# Tuning a minibinder against an ArsR-type protein

How can a small protein cover a patch of oily side chains while also accommodating the charged and polar groups around it? That is the problem posed by this target, an HTH ArsR-type domain-containing protein. Its mostly helical site sets leucines and valines beside both acidic and basic residues.

Target sequence: MPEKEKEDRMYELLADLCKMLSNPKRLEIIENLSGEEKSVSELVSEVGIRQANLSQHLAELRKRGLVETRKEGAKVYYRIANPKIVQACDLVREVLLERLSEKENLIKG

Starting binder, 72 residues in three helices: SSSSVEEVKEKGDKIIDSVVDSGEPTEDELAGVFLTVAGYSFLDYMKENGYPKEEIEKAAEKFLKLLEKYEN

Modelled complex:
């Protein structure tokens, strides 16, 4: 059985993770990395924000182990550290879409 | 009498509705949705794996405390 101290830490980590994933731009970055690794310049082009802002988001994601880096010469590439985080984000999207659909049906009904 | 598991579902549904109804949900509102989904999934996992009801209620109580920050 887990110790009470480990259980409390797990809930704290969960709350922090939920807050970290709640930023729309960080979610967009995760989606863009879901299929393949990308350089900072590729992400700037695809997400459409300034590089300094993107770098801050990537640092937050990396600090929490959600993305990893790989160096190839002078370039740094980012990738999703664990595909399960993408699945978690997709699940939340599905919940929101299902709820929205339910409300639309009630209005049309 | 209501259980803590039922309360998680009631509060979680309200949090999800708030985000769905919002044109521009805040980061805190989105964090509440992530936490809600995590709570539903964790409690369902415990039920599916035969955890005693007392332990499931105890976990629900912890999720309720976390969800209080996002309650309207």
């Amino acid at each position: 059985m887990p110790e009470k101290e480990k259980e409390d830490r797990m809930y704290e980590l969960l709350a922090d993770l939920c807050k970290m994933l709640s930023n729309p731009k960080r979610l967009e970055i995760i989606e863009n990395l879901s299929g393949e690794e990308k350089s900072v310049s590729e992400l700037v082009s695809e997400v459409g924000i300034r590089q300094a802002n993107l770098s801050q988001h990537l640092a937050e994601l990396r600090k929490r182990g959600l993305v990893e880096t790989r160096k190839e010469g002078a370039k740094v590439y980012y990738r999703i550290a664990n595909p399960k985080i993408v699945q978690a984000c997709d699940l939340v999207r599905e919940v929101l879409l299902e709820r929205l659909s339910e409300k639309e049906n009630l209005i049309k009904g | 009498s209501s259980s803590s598991v039922e309360e998680v579902k009631e509060k979680g549904d309200k949090i999800i509705d708030s985000v769905v109804d919002s044109g521009e949900p805040t980061e805190d509102e989105l964090a509440g949705v992530f936490l809600t989904v995590a709570g539903y999934s964790f409690l369902d996992y415990m039920k599916e794996n035969g955890y005693p009801k007392e332990e499931i209620e105890k976990a629900a109580e912890k999720f309720l405390k976390l969800l209080e920050k996002y309650e309207n």

Every structure and outcome here is a computed prediction, with no laboratory measurement behind it. Each mutant is made from, and compared with, the best design so far, called the baseline. All substitutions are in the binder.

1. Is the Asp17Ser mutant predicted to bind more tightly than the baseline? No, far less tightly. Asp17, on the binder's first helix, forms salt bridges with target Arg99 and Lys103 and lies against the lysine. Serine is shorter and uncharged, and the mutant cannot be placed on the target with confidence. Losing the negative charge opposite these basic residues is the likely cause, and Asp17 stays.

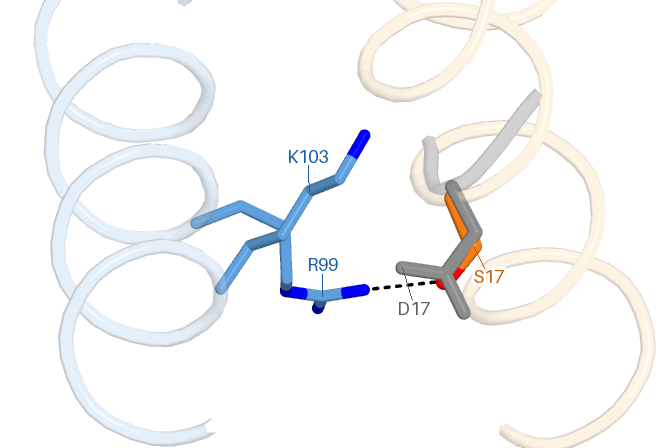
Asp17Ser beside target Arg99 and Lys103, with the old side chain in gray, the new one in orange and target residues in blue. In every panel, a dashed line is a polar contact in that particular model; the text goes by what most predictions agree on, which may be fewer bonds.

2. In predicted binding, is Ile16Val an improvement or a regression? A regression. Ile16, also on the first helix, rests against target Val95 and Arg99. Valine reaches the same residues, so the contacts alone do not explain the loss. With one carbon fewer, it may simply fill the space less well. The baseline keeps Ile16.

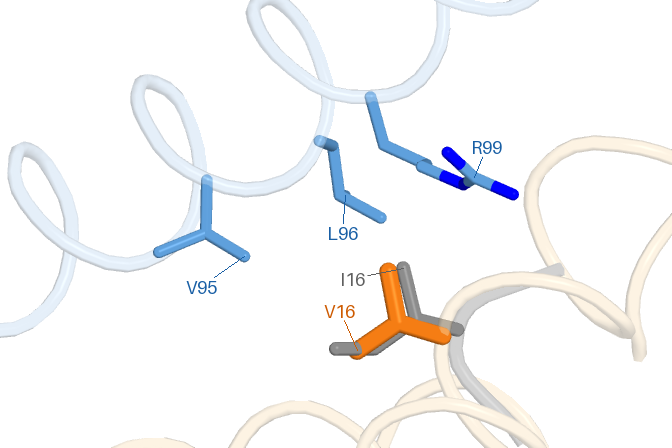
Ile16Val with target Val95, Leu96 and Arg99.

3. Is modelled binding preserved, improved or reduced following Phe34Asn? Improved. Phe34, on the binder's second helix, touches target Cys18, Leu21, Leu27, Cys89 and Val92. Asparagine keeps only the packing against Cys18, but adds a hydrogen bond to that residue's backbone. Elsewhere, binder Ile16 loses contact with target Val95, and binder Lys62 loses its salt bridge to target Glu7. A gain despite these losses suggests that a small amide able to pair with the backbone suits this spot better than a bulky ring. Phe34Asn joins the baseline.

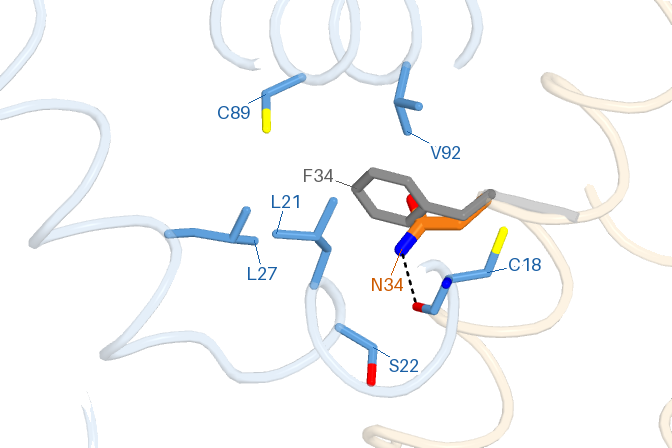
Phe34Asn with target Cys18, Leu21, Ser22, Leu27, Cys89 and Val92.

4. What is the likely effect of Leu30Phe? A predicted gain in binding. In the baseline, Leu30 on the second helix lies against only target Ser22. Phenylalanine keeps that contact and extends to target Leu27, Val92 and Leu96, while binder Phe42 regains a contact with target Met10. The larger ring probably helps by covering nonpolar surface, including some that Phe34 used to cover from one helical turn away. Leu30Phe is carried forward.

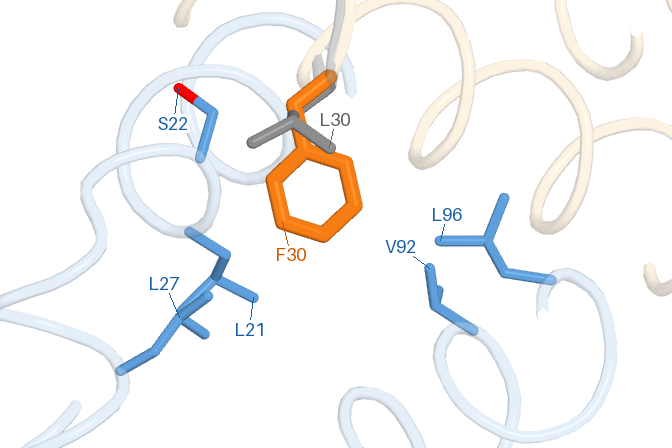
Leu30Phe with target Leu21, Ser22, Leu27, Val92 and Leu96.

5. Does the Gly39Ala mutant outperform the baseline? No, they are predicted to bind about equally well. Position 39 is on the second helix and makes no lasting contact with the target as either residue. Alanine generally favors a helix more than glycine does, but no clear benefit appears here, and Gly39 remains.

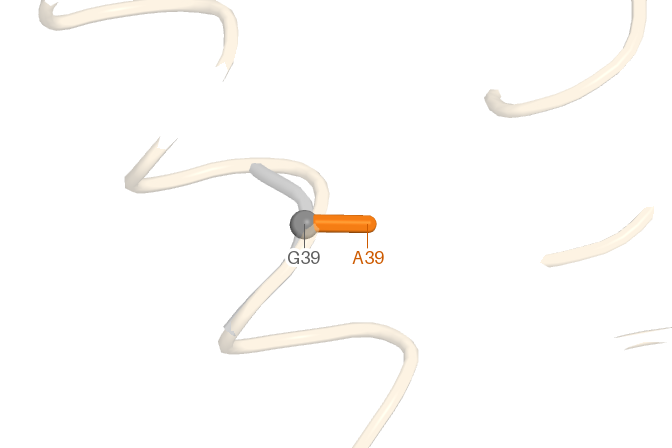
Gly39Ala, with no target residue near enough to be drawn.

6. Is the mutant combining Tyr40Ala, Phe42Ile and Tyr70Trp an improvement over the baseline? No, its computed binding is a step backward. On the second helix, position 40 has no persistent target contact before or after, while Phe42Ile trades packing against target Met10 for a glancing touch on Leu14. On the third helix, tryptophan lies against target Lys19, which Tyr70 only grazes. Binder Leu35 also gains contact with target Leu14. The lost Met10 contact may matter, but this mutant cannot separate the three effects. None of the substitutions is kept from it.

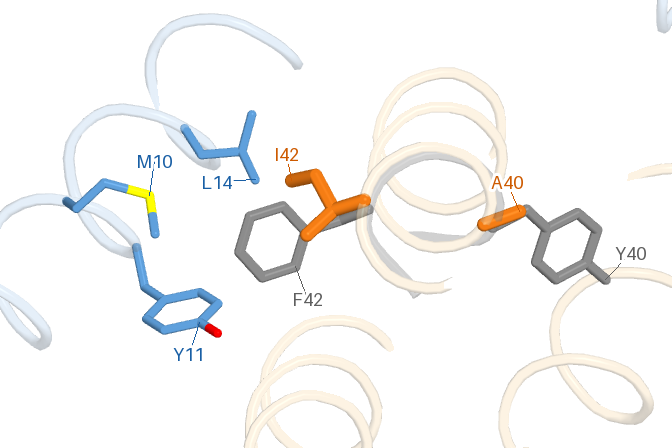
Phe42Ile and Tyr40Ala with target Met10, Tyr11 and Leu14.

7. Is the Lys62Ile mutant expected to bind more tightly than the baseline? No, less tightly. Lys62, on the third helix, forms a salt bridge with target Asp8 and leans on Tyr11, though it also sits near the like charge of target Lys4. Isoleucine retains only the Tyr11 contact. Both charge and shape change here, so this mutant alone cannot show which matters. Lys62 stays.

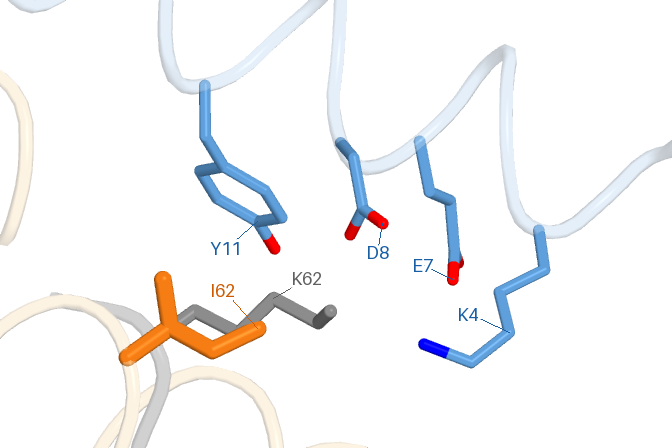
Lys62Ile with target Lys4, Glu7, Asp8 and Tyr11.

8. Is Asn34Ile an improvement or a regression? A large regression in predicted binding. In the current baseline, Asn34 hydrogen bonds to the backbone of target Cys18 and Leu21. Isoleucine's side chain cannot make these bonds, and the mutant has no reliable modelled position on the target. The missing bonds may not be the whole explanation, since the starting design docks with Phe34, although with leucine at position 30. Shape probably counts too. Asn34 is retained.

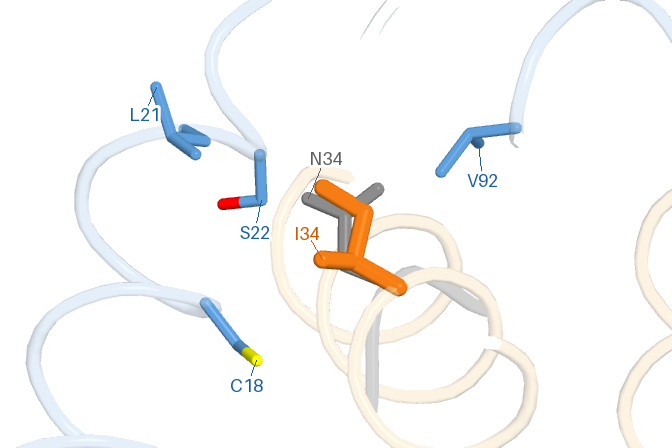
Asn34Ile with target Cys18, Leu21, Ser22 and Val92.

9. Is predicted binding preserved, improved or reduced following Lys62Met? Roughly preserved. Like isoleucine, methionine keeps the contact with target Tyr11, gives up the salt bridge to Asp8 and removes the like charge near Lys4. The salt bridge therefore looks dispensable. Lysine and methionine share a long, flexible, unbranched chain, which may fit against the tyrosine ring better than branched isoleucine does. With no clear gain, the baseline keeps Lys62.

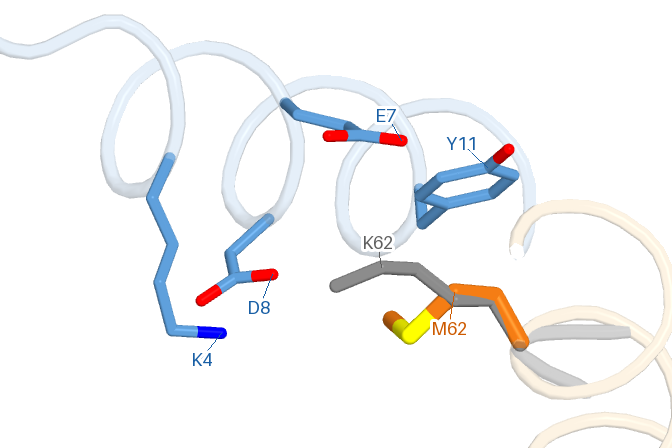
Lys62Met with target Lys4, Glu7, Asp8 and Tyr11.

10. What is the likely effect of Asn34Asp? A large loss in computed binding. Aspartate has nearly the shape of asparagine, yet no dependable complex emerges. Its charged side chain cannot donate hydrogen bonds to backbone carbonyls, and it is costly to remove from water. This suggests that the backbone around target Cys18 and Leu21 favors a neutral donor, and that matching size is not enough. The baseline is unchanged.

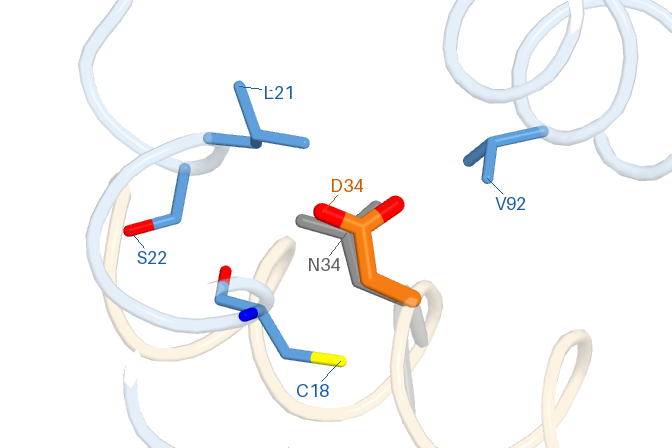
Asn34Asp, laid onto the earlier design's pose, with target Cys18, Leu21, Ser22 and Val92.

11. Does the mutant with Phe30Trp, Ala31Asn and Phe63Trp outperform the baseline? No, it is predicted to underperform by a wide margin. In the baseline, Phe30 sits among target Ser22, Leu27, Val92 and Leu96, and its neighbor Ala31 meets target Lys19. Phe63, on the third helix, rests on target Tyr11 and Leu14. Each substitution enlarges a side chain already touching the target, so crowding is plausible. However, the mutant's placement is too uncertain to show new contacts, and no single substitution can be blamed. All three are dropped.

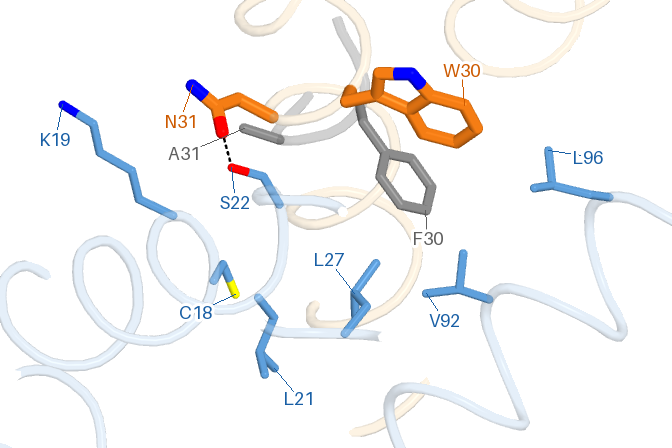
Phe30Trp and Ala31Asn with target Cys18, Lys19, Leu21, Ser22, Leu27, Val92 and Leu96.

12. Is the combination of Asp13Glu, Phe30Leu and Phe42Ile an improvement? No, it is a step backward in modelled binding. Asp13, on the first helix, forms a salt bridge with target Arg99 that the longer glutamate does not maintain. Leu30 only brushes target Ser22 and gives up the ring's nonpolar contacts, while Ile42 again loses target Met10 and skims Leu14. Binder Ile16 and Leu35 gain contacts with target Val95 and Leu14, respectively, apparently without making up the difference. Mutant 4 makes the loss of Phe30 a likely contributor, though the other substitutions may share responsibility. The baseline stands.

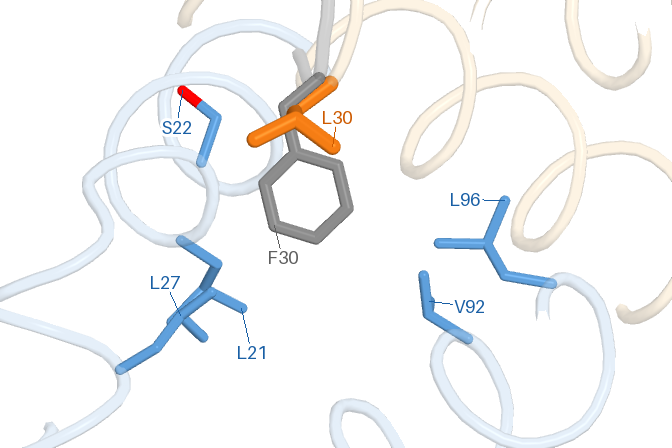
Phe30Leu with target Leu21, Ser22, Leu27, Val92 and Leu96.

13. Is the Asn34Met mutant predicted to bind more tightly than the baseline? No, far less tightly. Methionine cannot reproduce asparagine's hydrogen bonds to the backbone of target Cys18 and Leu21, and no trustworthy bound arrangement is found. Because methionine is flexible and unbranched, branching alone is unlikely to explain the earlier result with Ile34. Compact size and hydrogen bonding together seem to favor Asn34, which stays.

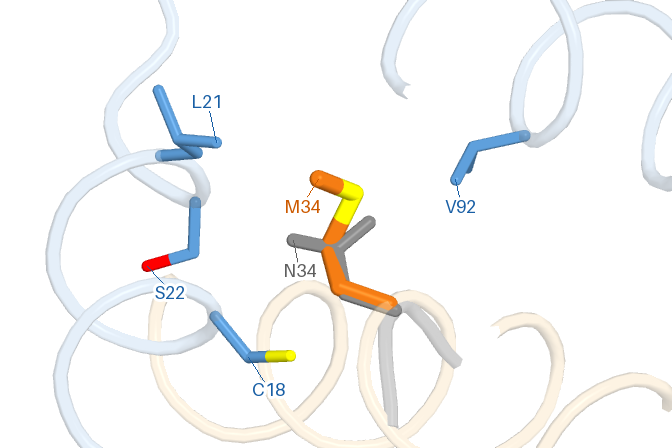
Asn34Met with target Cys18, Leu21, Ser22 and Val92.

14. Is the mutant with Ser18Ala, Glu24Lys and Tyr40Ala an improvement or a regression? An improvement in predicted binding. These positions lie on the first helix, the following loop and the second helix, respectively. None holds a consistent contact with the target before or after, so the contacts do not explain the gain. The alanines may stabilize their helices, and the charge reversal may alter electrostatics within the binder, but no substitution can be credited alone. All three enter the baseline.

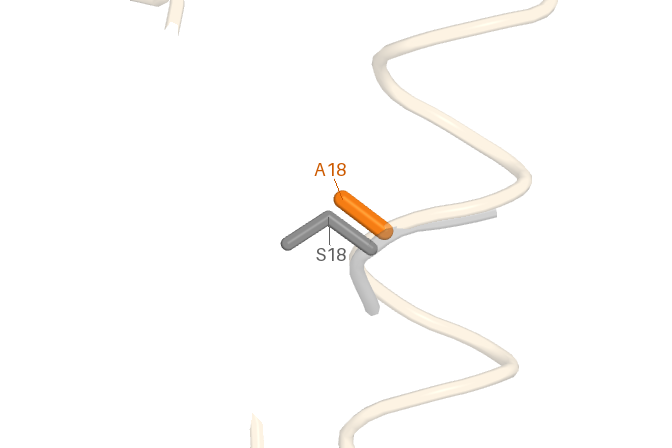
Ser18Ala, with no target residue near enough to be drawn.

15. Is computed binding preserved, improved or reduced following Tyr70Trp alone? Reduced. Tyr70, near the end of the third helix, has no lasting target contact in this baseline, whereas tryptophan lies against target Ala15 and Lys19. The added contacts do not account for the loss, though the bulkier ring may be awkward to accommodate. This substitution may also have contributed to the result for mutant 6. Tyr70 is kept.

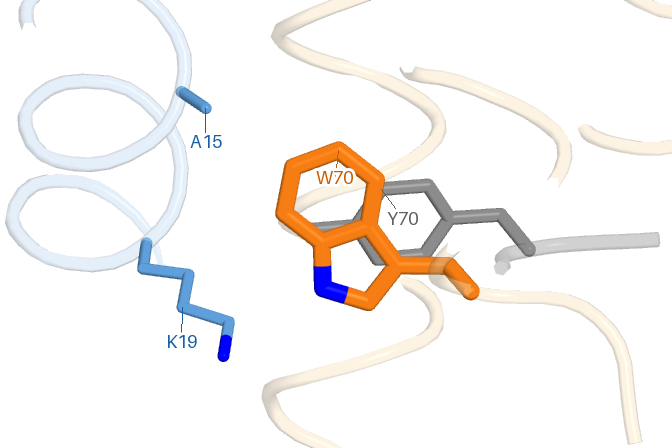
Tyr70Trp with target Ala15 and Lys19.

16. What is the likely effect of Lys58Arg? No real change in predicted binding. Lys58, on the third helix, does not consistently reach the target, while arginine forms a salt bridge with target Glu7. An ion pair at the edge of an interface often adds little, because both partners already interact well with water, and that may be the case here. Lys58 remains.

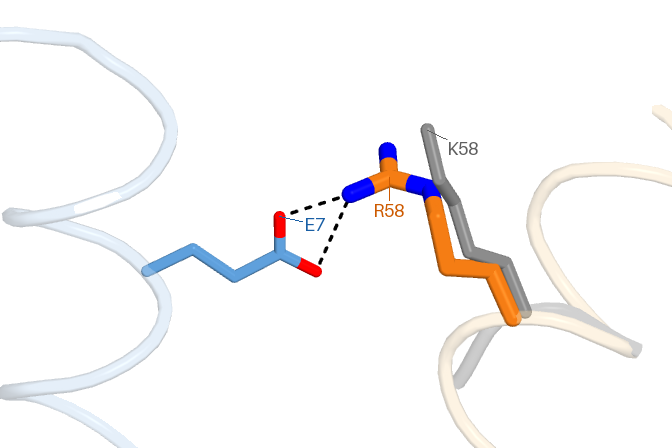
Lys58Arg with target Glu7.

The best design overall is mutant 14, which carries Ser18Ala, Glu24Lys, Leu30Phe, Phe34Asn and Tyr40Ala. It is predicted to bind far better than the starting design, and its interface is modelled with confidence.

Final binder sequence: SSSSVEEVKEKGDKIIDAVVDSGKPTEDEFAGVNLTVAGASFLDYMKENGYPKEEIEKAAEKFLKLLEKYEN

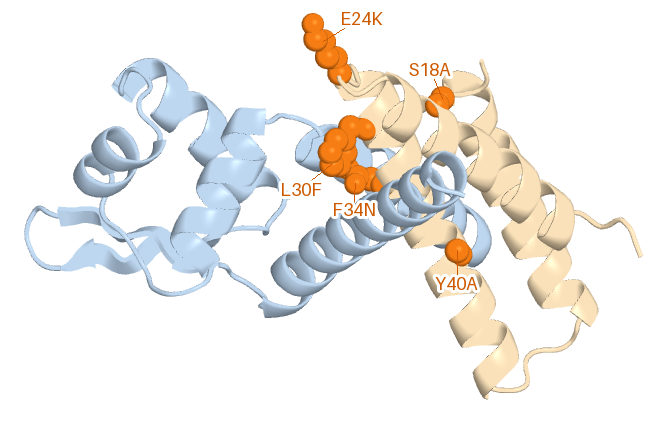
The whole final complex, with the target in pale blue, the binder in pale orange and side chains that differ from the start as orange spheres.

What does this target want from a binder? On the second helix, the predictions favor a small, neutral amide at position 34, hydrogen bonded to the backbone of target Cys18 and Leu21. Beside it they favor phenylalanine at position 30, covering target Leu27, Val92 and Leu96. On the first helix, they favor aspartate at position 17, facing target Arg99 and Lys103 between binder Asp13 and Asp21, and isoleucine over valine at position 16. On the third helix, a long, unbranched side chain at position 62 suits target Tyr11, with or without a charge. Binder Val20, Val33, Val37 and Phe63 supply further nonpolar contacts, though none is tested alone.

The predictions also favor keeping Ala18, Lys24 and Ala40 as a set. They argue most strongly against serine at position 17, against isoleucine, methionine or aspartate at position 34, and against enlarging positions 30, 31 and 63 together. Extra contact at the rim is no guarantee of a gain: arginine at position 58 leaves predicted binding about the same, and tryptophan at position 70 weakens it.